Engineer: The target is a polymerase beta nucleotidyltransferase domain-containing protein from the PVC group: MKDIIEKIKTAICDLEKTNGNILVFALFLREGLFDKWDIIVAASWLDSKKMDDYKIISSEIQKVLNDSEFLQFSRIVILDQDDPVVSFLQNLKTIKNGSYQEFSGEVLSNQFGFTIKRAYLLRSQKIDKTSSN

The starting nanobody, numbered sequentially like the target, is: EVQLVESGGGLVQAGGSLRLSCVASGIISDVYTMAWYRQPPGNERDWVATILLDVTKYADSVKGRFTVSRDNAKNTLYLQMNSLEPEDTATYYCWDGFYGIWGQGTLVTVSS

Co-folded model of the target and the binder:
């Protein structure tokens, strides 16, 4: 998993260079998914109702992962920036650079309506309203 | 309760074609992964094809011969299998990434 995280950090950096800052980027391992990961992402330039925006995320992930690594992902979840989950993750830990934080599922499962076994938080930041470009 | 039901399996001669369907009783969407796996007789279940959004991936053994697609309006995942070989003989299973469930499978037999 650490090798995949380093590859996804590259995709995150490329997404930010092209599109603008990412507010949240996380990987969630849900109970009952047979070791498959959800991609959780929020940014001011993403809209959960626009299919083309999911394709932006998928395209960048595909560029950094091989086929066997790509198989480990079950879905892409775009959260709109006003979603309560976005502010919850932003307040849990700030992550702006090439670092990441692992969390146990217990910390996160109480906040969500499903059981999370493990999570990695790869980006988590608040953007000043005047600085989003 | 959500179920996945595969159909379209059967007996076909080598070089022939089949189209498998997987109908979901719940809503499916482009934003989560669906996949086809197969289990040859007496062997483990092997990955065949995956679709997420417009991205498709294939096992090397089927690349160029098989095509995965989905129709969200019909809640259906498809596998178009062309140029079938005896080595493609297996029970084919559909997998859904939103619900984390398998179908019961459809048998494909390719005769030489």
């Amino acid at each position: 998993m650490k090798d995949i995280i380093e590859k996804i950090k590259t995709a995150i950096c490329d997404l930010e260079k092209t599109n603008g800052n990412i507010l949240v980027f996380a990987l969630f391992l849900r109970e009952g998914l047979f070791d498959k990961w959800d991609i959780i992402v929020a940014a001011s330039w993403l809209d959960s109702k626009k299919m083309d925006d999911y394709k932006i995320i998928s395209s960048e992930i595909q560029k950094v992962l091989n086929d066997s690594e790509f198989l480990q992902f079950s879905r892409i979840v775009i959260l709109d920036q006003d979603d309560p989950v976005v502010s919850f993750l932003q307040n849990l830990k700030t992550i702006k650079n090439g670092s990441y934080q692992e969390f146990s599922g217990e910390v996160l499962s109480n906040q969500f309506g499903f059981t999370i076994k493990r999570a990695y938080l790869l980006r988590s930041q608040k953007i000043d309203k005047t600085s989003s470009n | 309760e959500v179920q996945l039901v595969e159909s379209g399996g059967g007996l076909v001669q080598a070089g022939g074609s089949l189209r498998l369907s997987c109908v979901a009783s719940g809503i499916i969407s482009d934003v989560y992964t669906m996949a086809w796996y197969r289990q040859p007789p007496g062997n483990e279940r092997d990955w065949v094809a995956t679709i997420l959004l417009d991205v498709t991936k294939y096992a090397d053994s089927v690349k160029g011969r098989f095509t995965v697609s989905r129709d969200n309006a019909k809640n259906t995942l498809y596998l178009q299998m062309n140029s079938l070989e005896p080595e493609d003989t297996a029970t084919y299973y559909c997998w859904d990434g939103f619900y984390g469930i398998w179908g019961q499978g459809t048998l494909v037999t390719v005769s030489s």

Analyst: All structures and binding effects here are computed, not measured.

Engineer: The first candidate makes V31T, Y32F and T33Q in CDR1, and K57R in CDR2. V31 touches target M51 and Y54, Y32 touches target R75, T33 hydrogen-bonds to the target backbone at F73 and S74, and K57 forms a salt bridge with target D67.

Analyst: The set is predicted to be very helpful and becomes the running best. R57 keeps the salt bridge and adds hydrogen bonds to target Q62 and the backbone of Q62, L65 and N66. Q33 reaches target F70 and L71, T31 preserves valine's contacts, and F32 only grazes R75. The longer polar side chains probably matter, though no mutation is isolated.

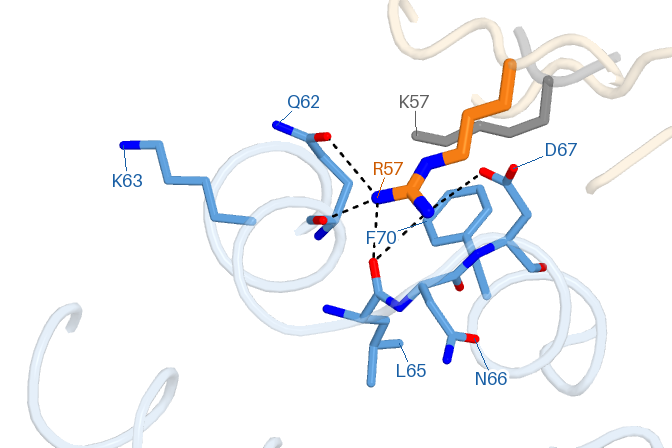
K57R near target Q62, L65, N66 and D67, with the old side chain gray, the new orange and the target blue. Each close-up shows one of several predicted models, with close polar atoms joined by dashes; a bond that most other predictions lack is treated as absent in the text.

Engineer: What about T31D with L52G? T31 lies against target M51 and Y54, and L52, in CDR2, against target F70 and I76.

Analyst: That pair is predicted to be very harmful, leaving no reliable binding pose. Glycine removes hydrophobic bulk and aspartate brings charge to a largely nonpolar patch; either could be responsible.

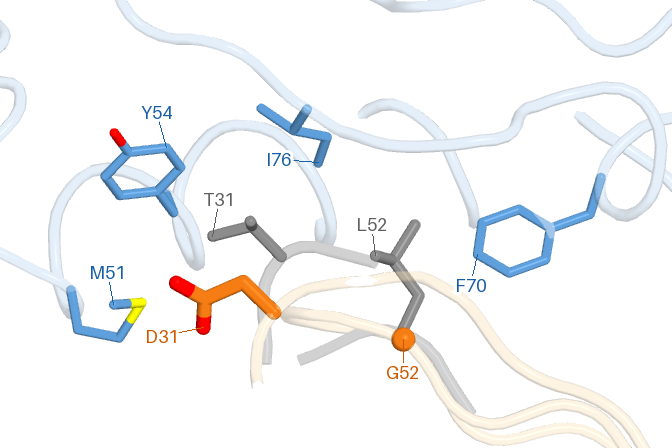
T31D and L52G, overlaid on the earlier pose, near target M51, Y54, F70 and I76.

Engineer: And L53V with G97D? L53 rests on target M51, Y54, K55 and S58, while G97, in CDR3, only brushes target R30, L33 and S74.

Analyst: Predicted to be very helpful, both enter the running best. V53 gives up target M51, D97 forms a salt bridge with target K36, and binder D54 gains a hydrogen bond to target S58. A snugger fit against the helix or the new charge pair could explain it.

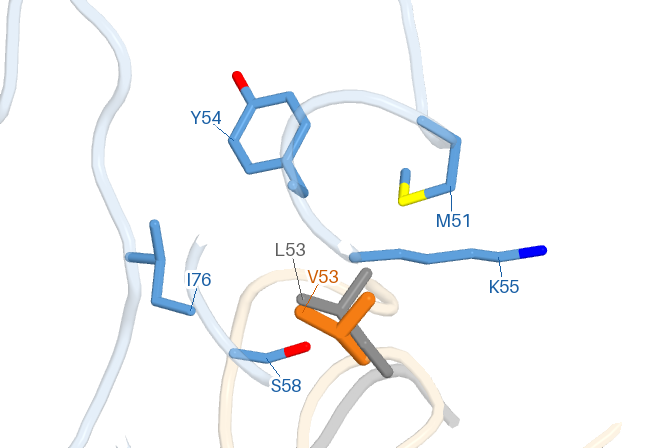
L53V beside target M51, Y54, K55 and S58.

Engineer: Next come T31Y, T50W, W95S and G100M. T31 touches target Y54, T50 target F70 and L71, and W95 target L33 and F34. G100 has no steady partner.

Analyst: They are predicted to be very harmful, and no dependable pose emerges. Large rings may crowd positions 31 and 50, while serine removes an aromatic surface.

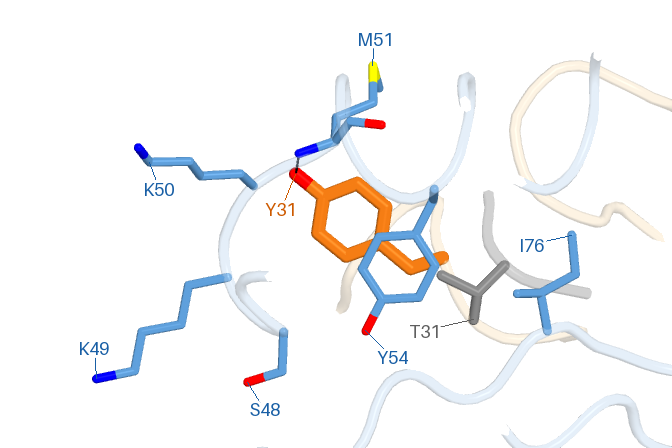
T31Y near target M51, Y54 and I76.

Engineer: Suppose we make Q33E and R57Q? Both original side chains hydrogen-bond to the target's backbone, and R57 pairs with target D67.

Analyst: The change is predicted to be very harmful. E33 gains a salt bridge to target K36 but loses the bonds to F70 and F73, and Q57 merely touches target L71. Glutamate cannot donate hydrogen bonds and glutamine lacks arginine's charge, which likely outweighs the gain.

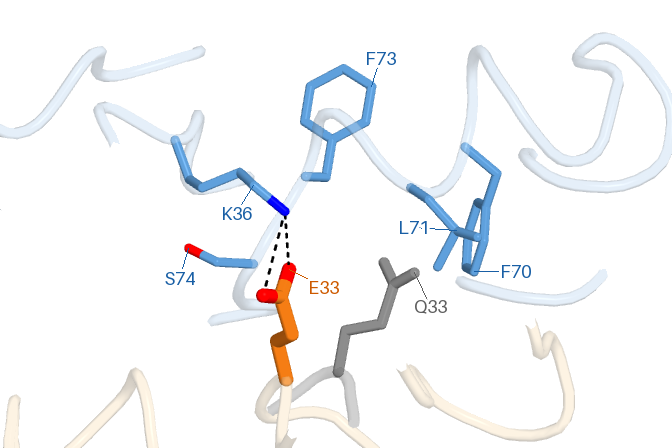
Q33E among target K36, F70, F73 and S74.

Engineer: How about V53G and V55G? These CDR2 valines cover target Y54, K55, S58, Q62 and F70 between them.

Analyst: Removing both is predicted to be very harmful, with no trustworthy pose. Glycines probably leave the target helix uncovered and loosen the binder loop.

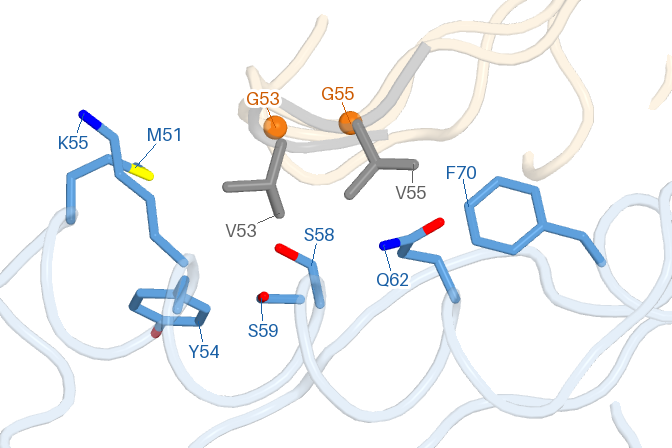
V53G and V55G, overlaid on the earlier pose, near target Y54, S58, Q62 and F70.

Engineer: What of V55L with R57H? V55 meets target S58, Q62 and F70, beside R57's polar network.

Analyst: This candidate is predicted to be very harmful, and its placement is uncertain. Histidine is shorter and mostly neutral, so it probably cannot replace arginine, though leucine may contribute too.

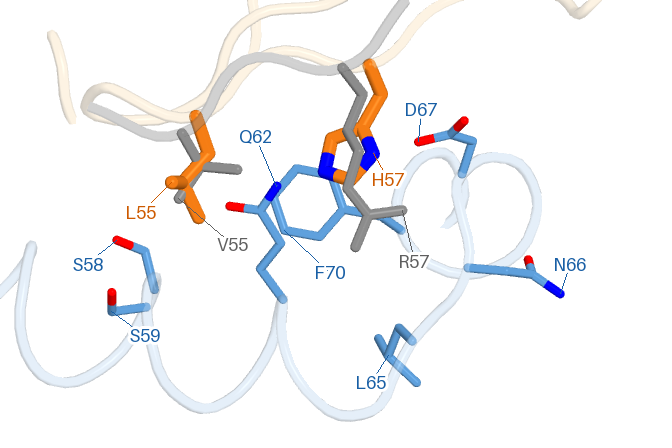
V55L and R57H near target S58, Q62, D67 and F70.

Engineer: And V55I with R57L, replacing those same residues facing target Q62 and F70?

Analyst: These are predicted to be harmful. I55 keeps valine's contacts, while L57 lies against target D67, F70 and L71 without the salt bridge or hydrogen bonds. Nonpolar contact seems a poor substitute for them.

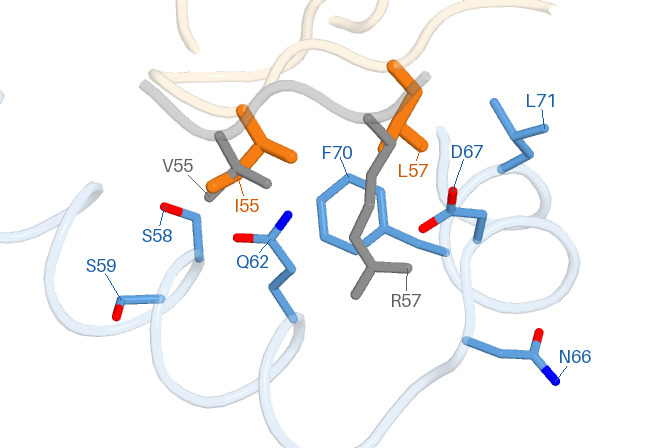
V55I and R57L near target Q62, D67, F70 and L71.

Engineer: Another candidate combines Q33S, V53D, V55I and D97G. Q33 bonds to the target backbone at F70 and F73, the valines sit along the helix around target S58, and D97 pairs with target K36.

Analyst: The combination is predicted to be very harmful and yields no credible pose. Serine's short reach, charge beside target Y54 and removal of D97 are all possible causes.

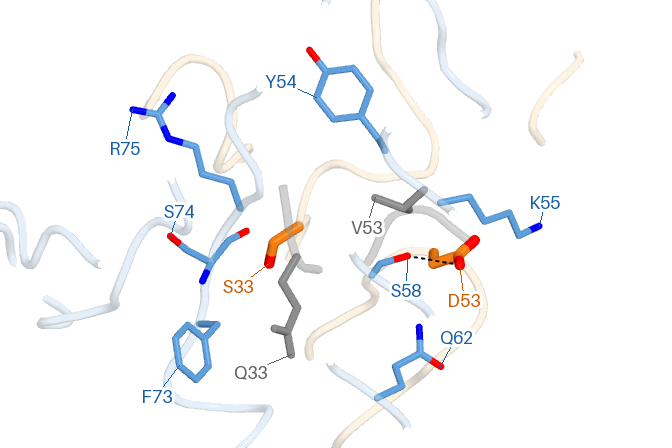
Q33S and V53D near target Y54, K55, F73 and S74.

Engineer: How do F32T and D97E fare? F32 touches target R75, and D97 contacts target S74 as well as K36.

Analyst: They are predicted to be harmless, with about the same result, so the running best stays. T32 still touches target R75. E97 loses the salt bridge, while binder F98 gains contact with target R30. Neither the ring at 32 nor that bridge appears essential.

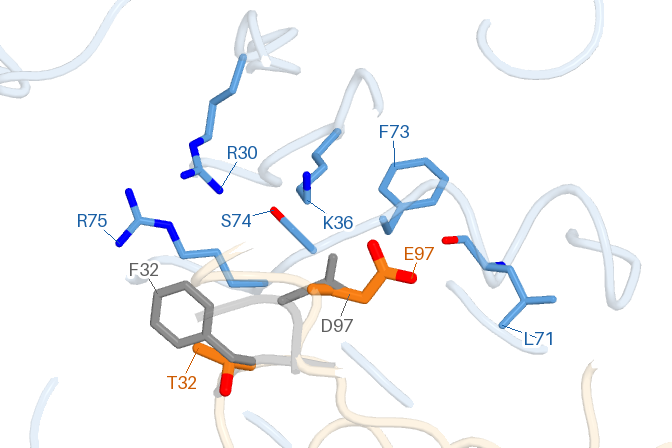
F32T and D97E near target K36, S74 and R75.

Engineer: Now take Q33T, V53L, D97G and G100A. Q33 reaches target F70 and F73, V53 meets target Y54, D97 pairs with target K36, and G100 has no stable contact.

Analyst: Together they are predicted to be very harmful, without a settled pose. Three restore starting residues, plausibly undoing earlier gains, but alanine's share is unknown.

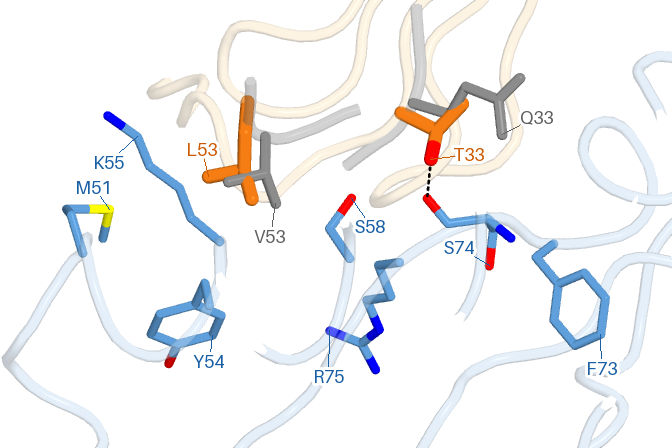
Q33T and V53L near target Y54, K55, F73 and S74.

Engineer: What about V53D with R57K? V53 lies on target Y54, K55 and S58, and R57 links target Q62, L65 and D67.

Analyst: This pair too is predicted to be very harmful, with no convincing pose. Lysine keeps the charge but offers fewer hydrogen bonds, and aspartate may be costly to bury.

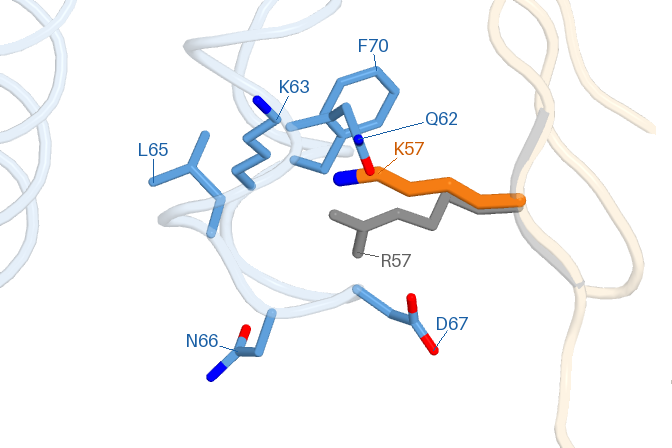
R57K, overlaid on the earlier pose, near target Q62, L65 and D67.

Engineer: And D30E with D97Y? D30, in CDR1, touches target M51, and D97 has its salt bridge to target K36.

Analyst: The pair is predicted to be helpful and joins the running best. E30 still touches target M51. Y97 lies against target K36, L71 and S74, and binder F98 gains target R30 and R75. Broad aromatic contact may be worth more than the lost bridge, though E30 could contribute.

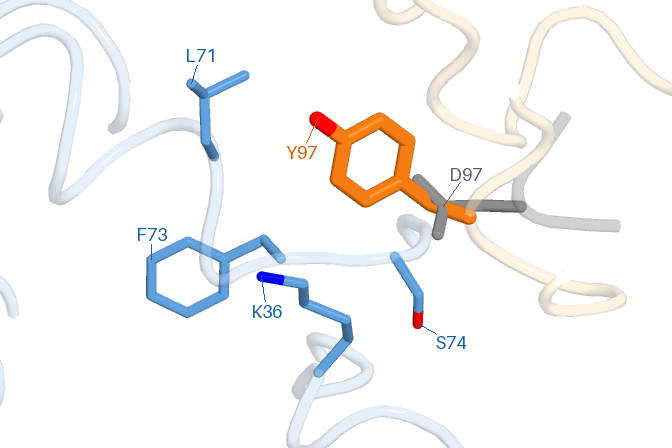
D97Y beside target K36, L71 and S74.

Engineer: Consider F32V, T50G, Y97E and G100V. F32 touches target R75, T50 and Y97 both meet target L71, and G100 grazes target F34.

Analyst: The set is predicted to be very harmful, and no reliable pose results. Since a smaller residue at 32 and glutamate at 97 were tolerated earlier, suspicion leans toward positions 50 and 100.

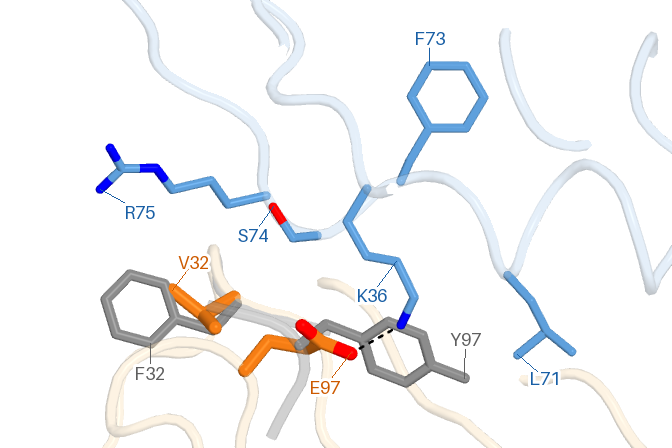
F32V and Y97E near target K36, L71, S74 and R75.

Engineer: What happens with Q33F and Y99F? Q33 bonds to the target backbone at F70 and F73, while Y99 has no lasting contact.

Analyst: They are predicted to be very harmful, leaving the pose in doubt. Position 33 is the likelier cause, since phenylalanine adds bulk and cannot make those bonds.

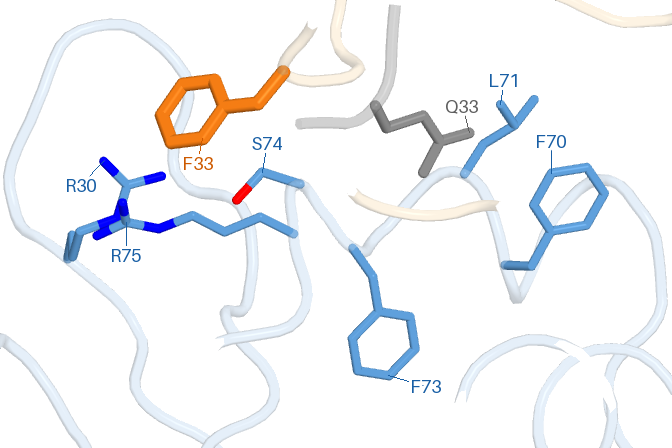
Q33F near target F70, L71, F73 and S74.

Engineer: And T31Y with L52G? T31 touches target M51 and Y54, and L52 target F70 and I76.

Analyst: Again the change is predicted to be very harmful, with no dependable pose. Each mutation appeared in an earlier unfavorable candidate, but never alone, so crowding at 31 and a cavity at 52 both remain plausible.

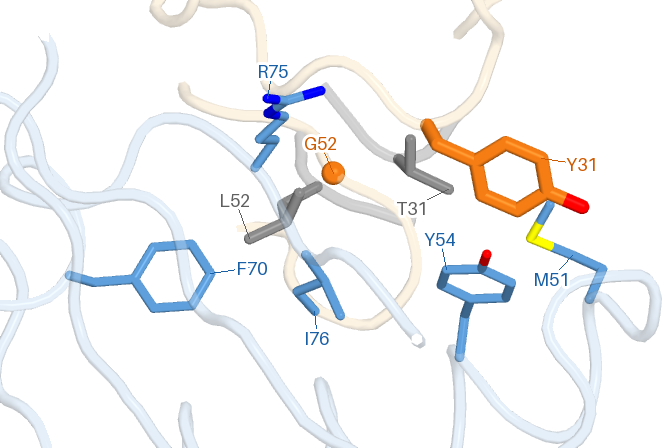
T31Y and L52G, overlaid on the earlier pose, near target M51, Y54, F70 and I76.

Engineer: How about T50I with G100H? T50 rests on target F70 and L71, and G100 just skims target F34.

Analyst: These are predicted to be harmful. I50 keeps threonine's contacts and H100 hydrogen-bonds to target R30, but binder Q33 loses its packing against target F70, and binder D60 sits near the like-charged target D67. A small shift in pose may be responsible.

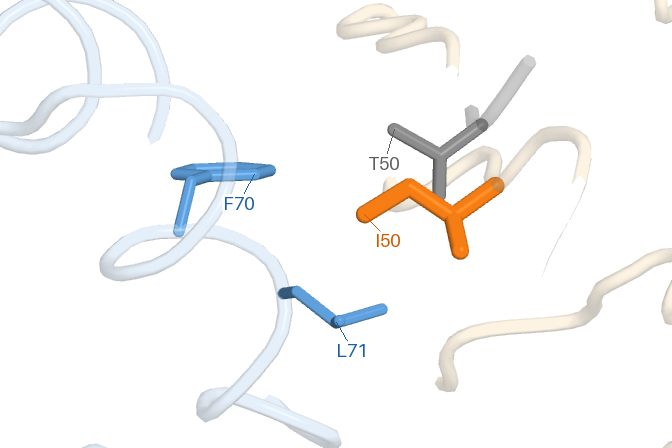
T50I against target F70 and L71.

Engineer: Which design comes out best, and what does this target want?

Analyst: The best carries D30E, V31T, Y32F, T33Q, L53V, K57R and G97Y. It is predicted to bind far better than the start, with a confidently modelled interface: EVQLVESGGGLVQAGGSLRLSCVASGIISETFQMAWYRQPPGNERDWVATILVDVTRYADSVKGRFTVSRDNAKNTLYLQMNSLEPEDTATYYCWDYFYGIWGQGTLVTVSS

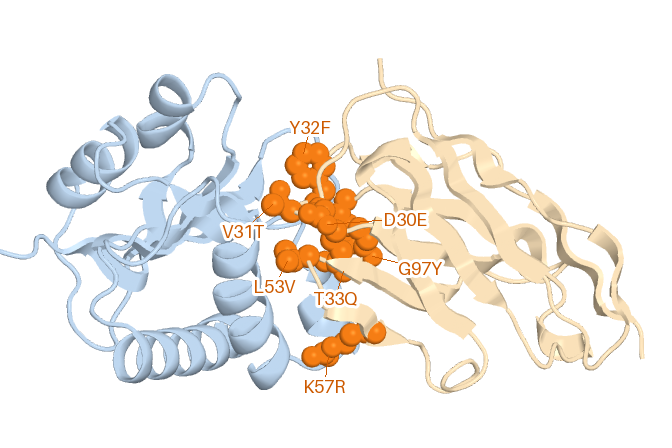
The final complex, with the target pale blue, the binder pale orange and side chains that differ from the start as orange spheres.

Analyst: The predictions favor long hydrogen-bond donors at two binder positions: glutamine at 33 for the target backbone at F70 and F73, and arginine at 57 for target Q62 through D67. They favor compact threonines at 31, where the backbone pairs with target I76, and at 50, beside target F70 and L71. Binder L52, V53 and V55 supply moderate hydrophobic bulk against target Y54, F70 and I76, and tyrosine at 97 covers target K36, L71 and S74. Position 32 looks more tolerant.

Because mutations came in groups, individual effects remain inferences. The predictions argue against replacing Q33 or R57, putting glycine at the CDR2 contacts, placing aspartate at 31 or 53, and adding large rings at 31 or 50.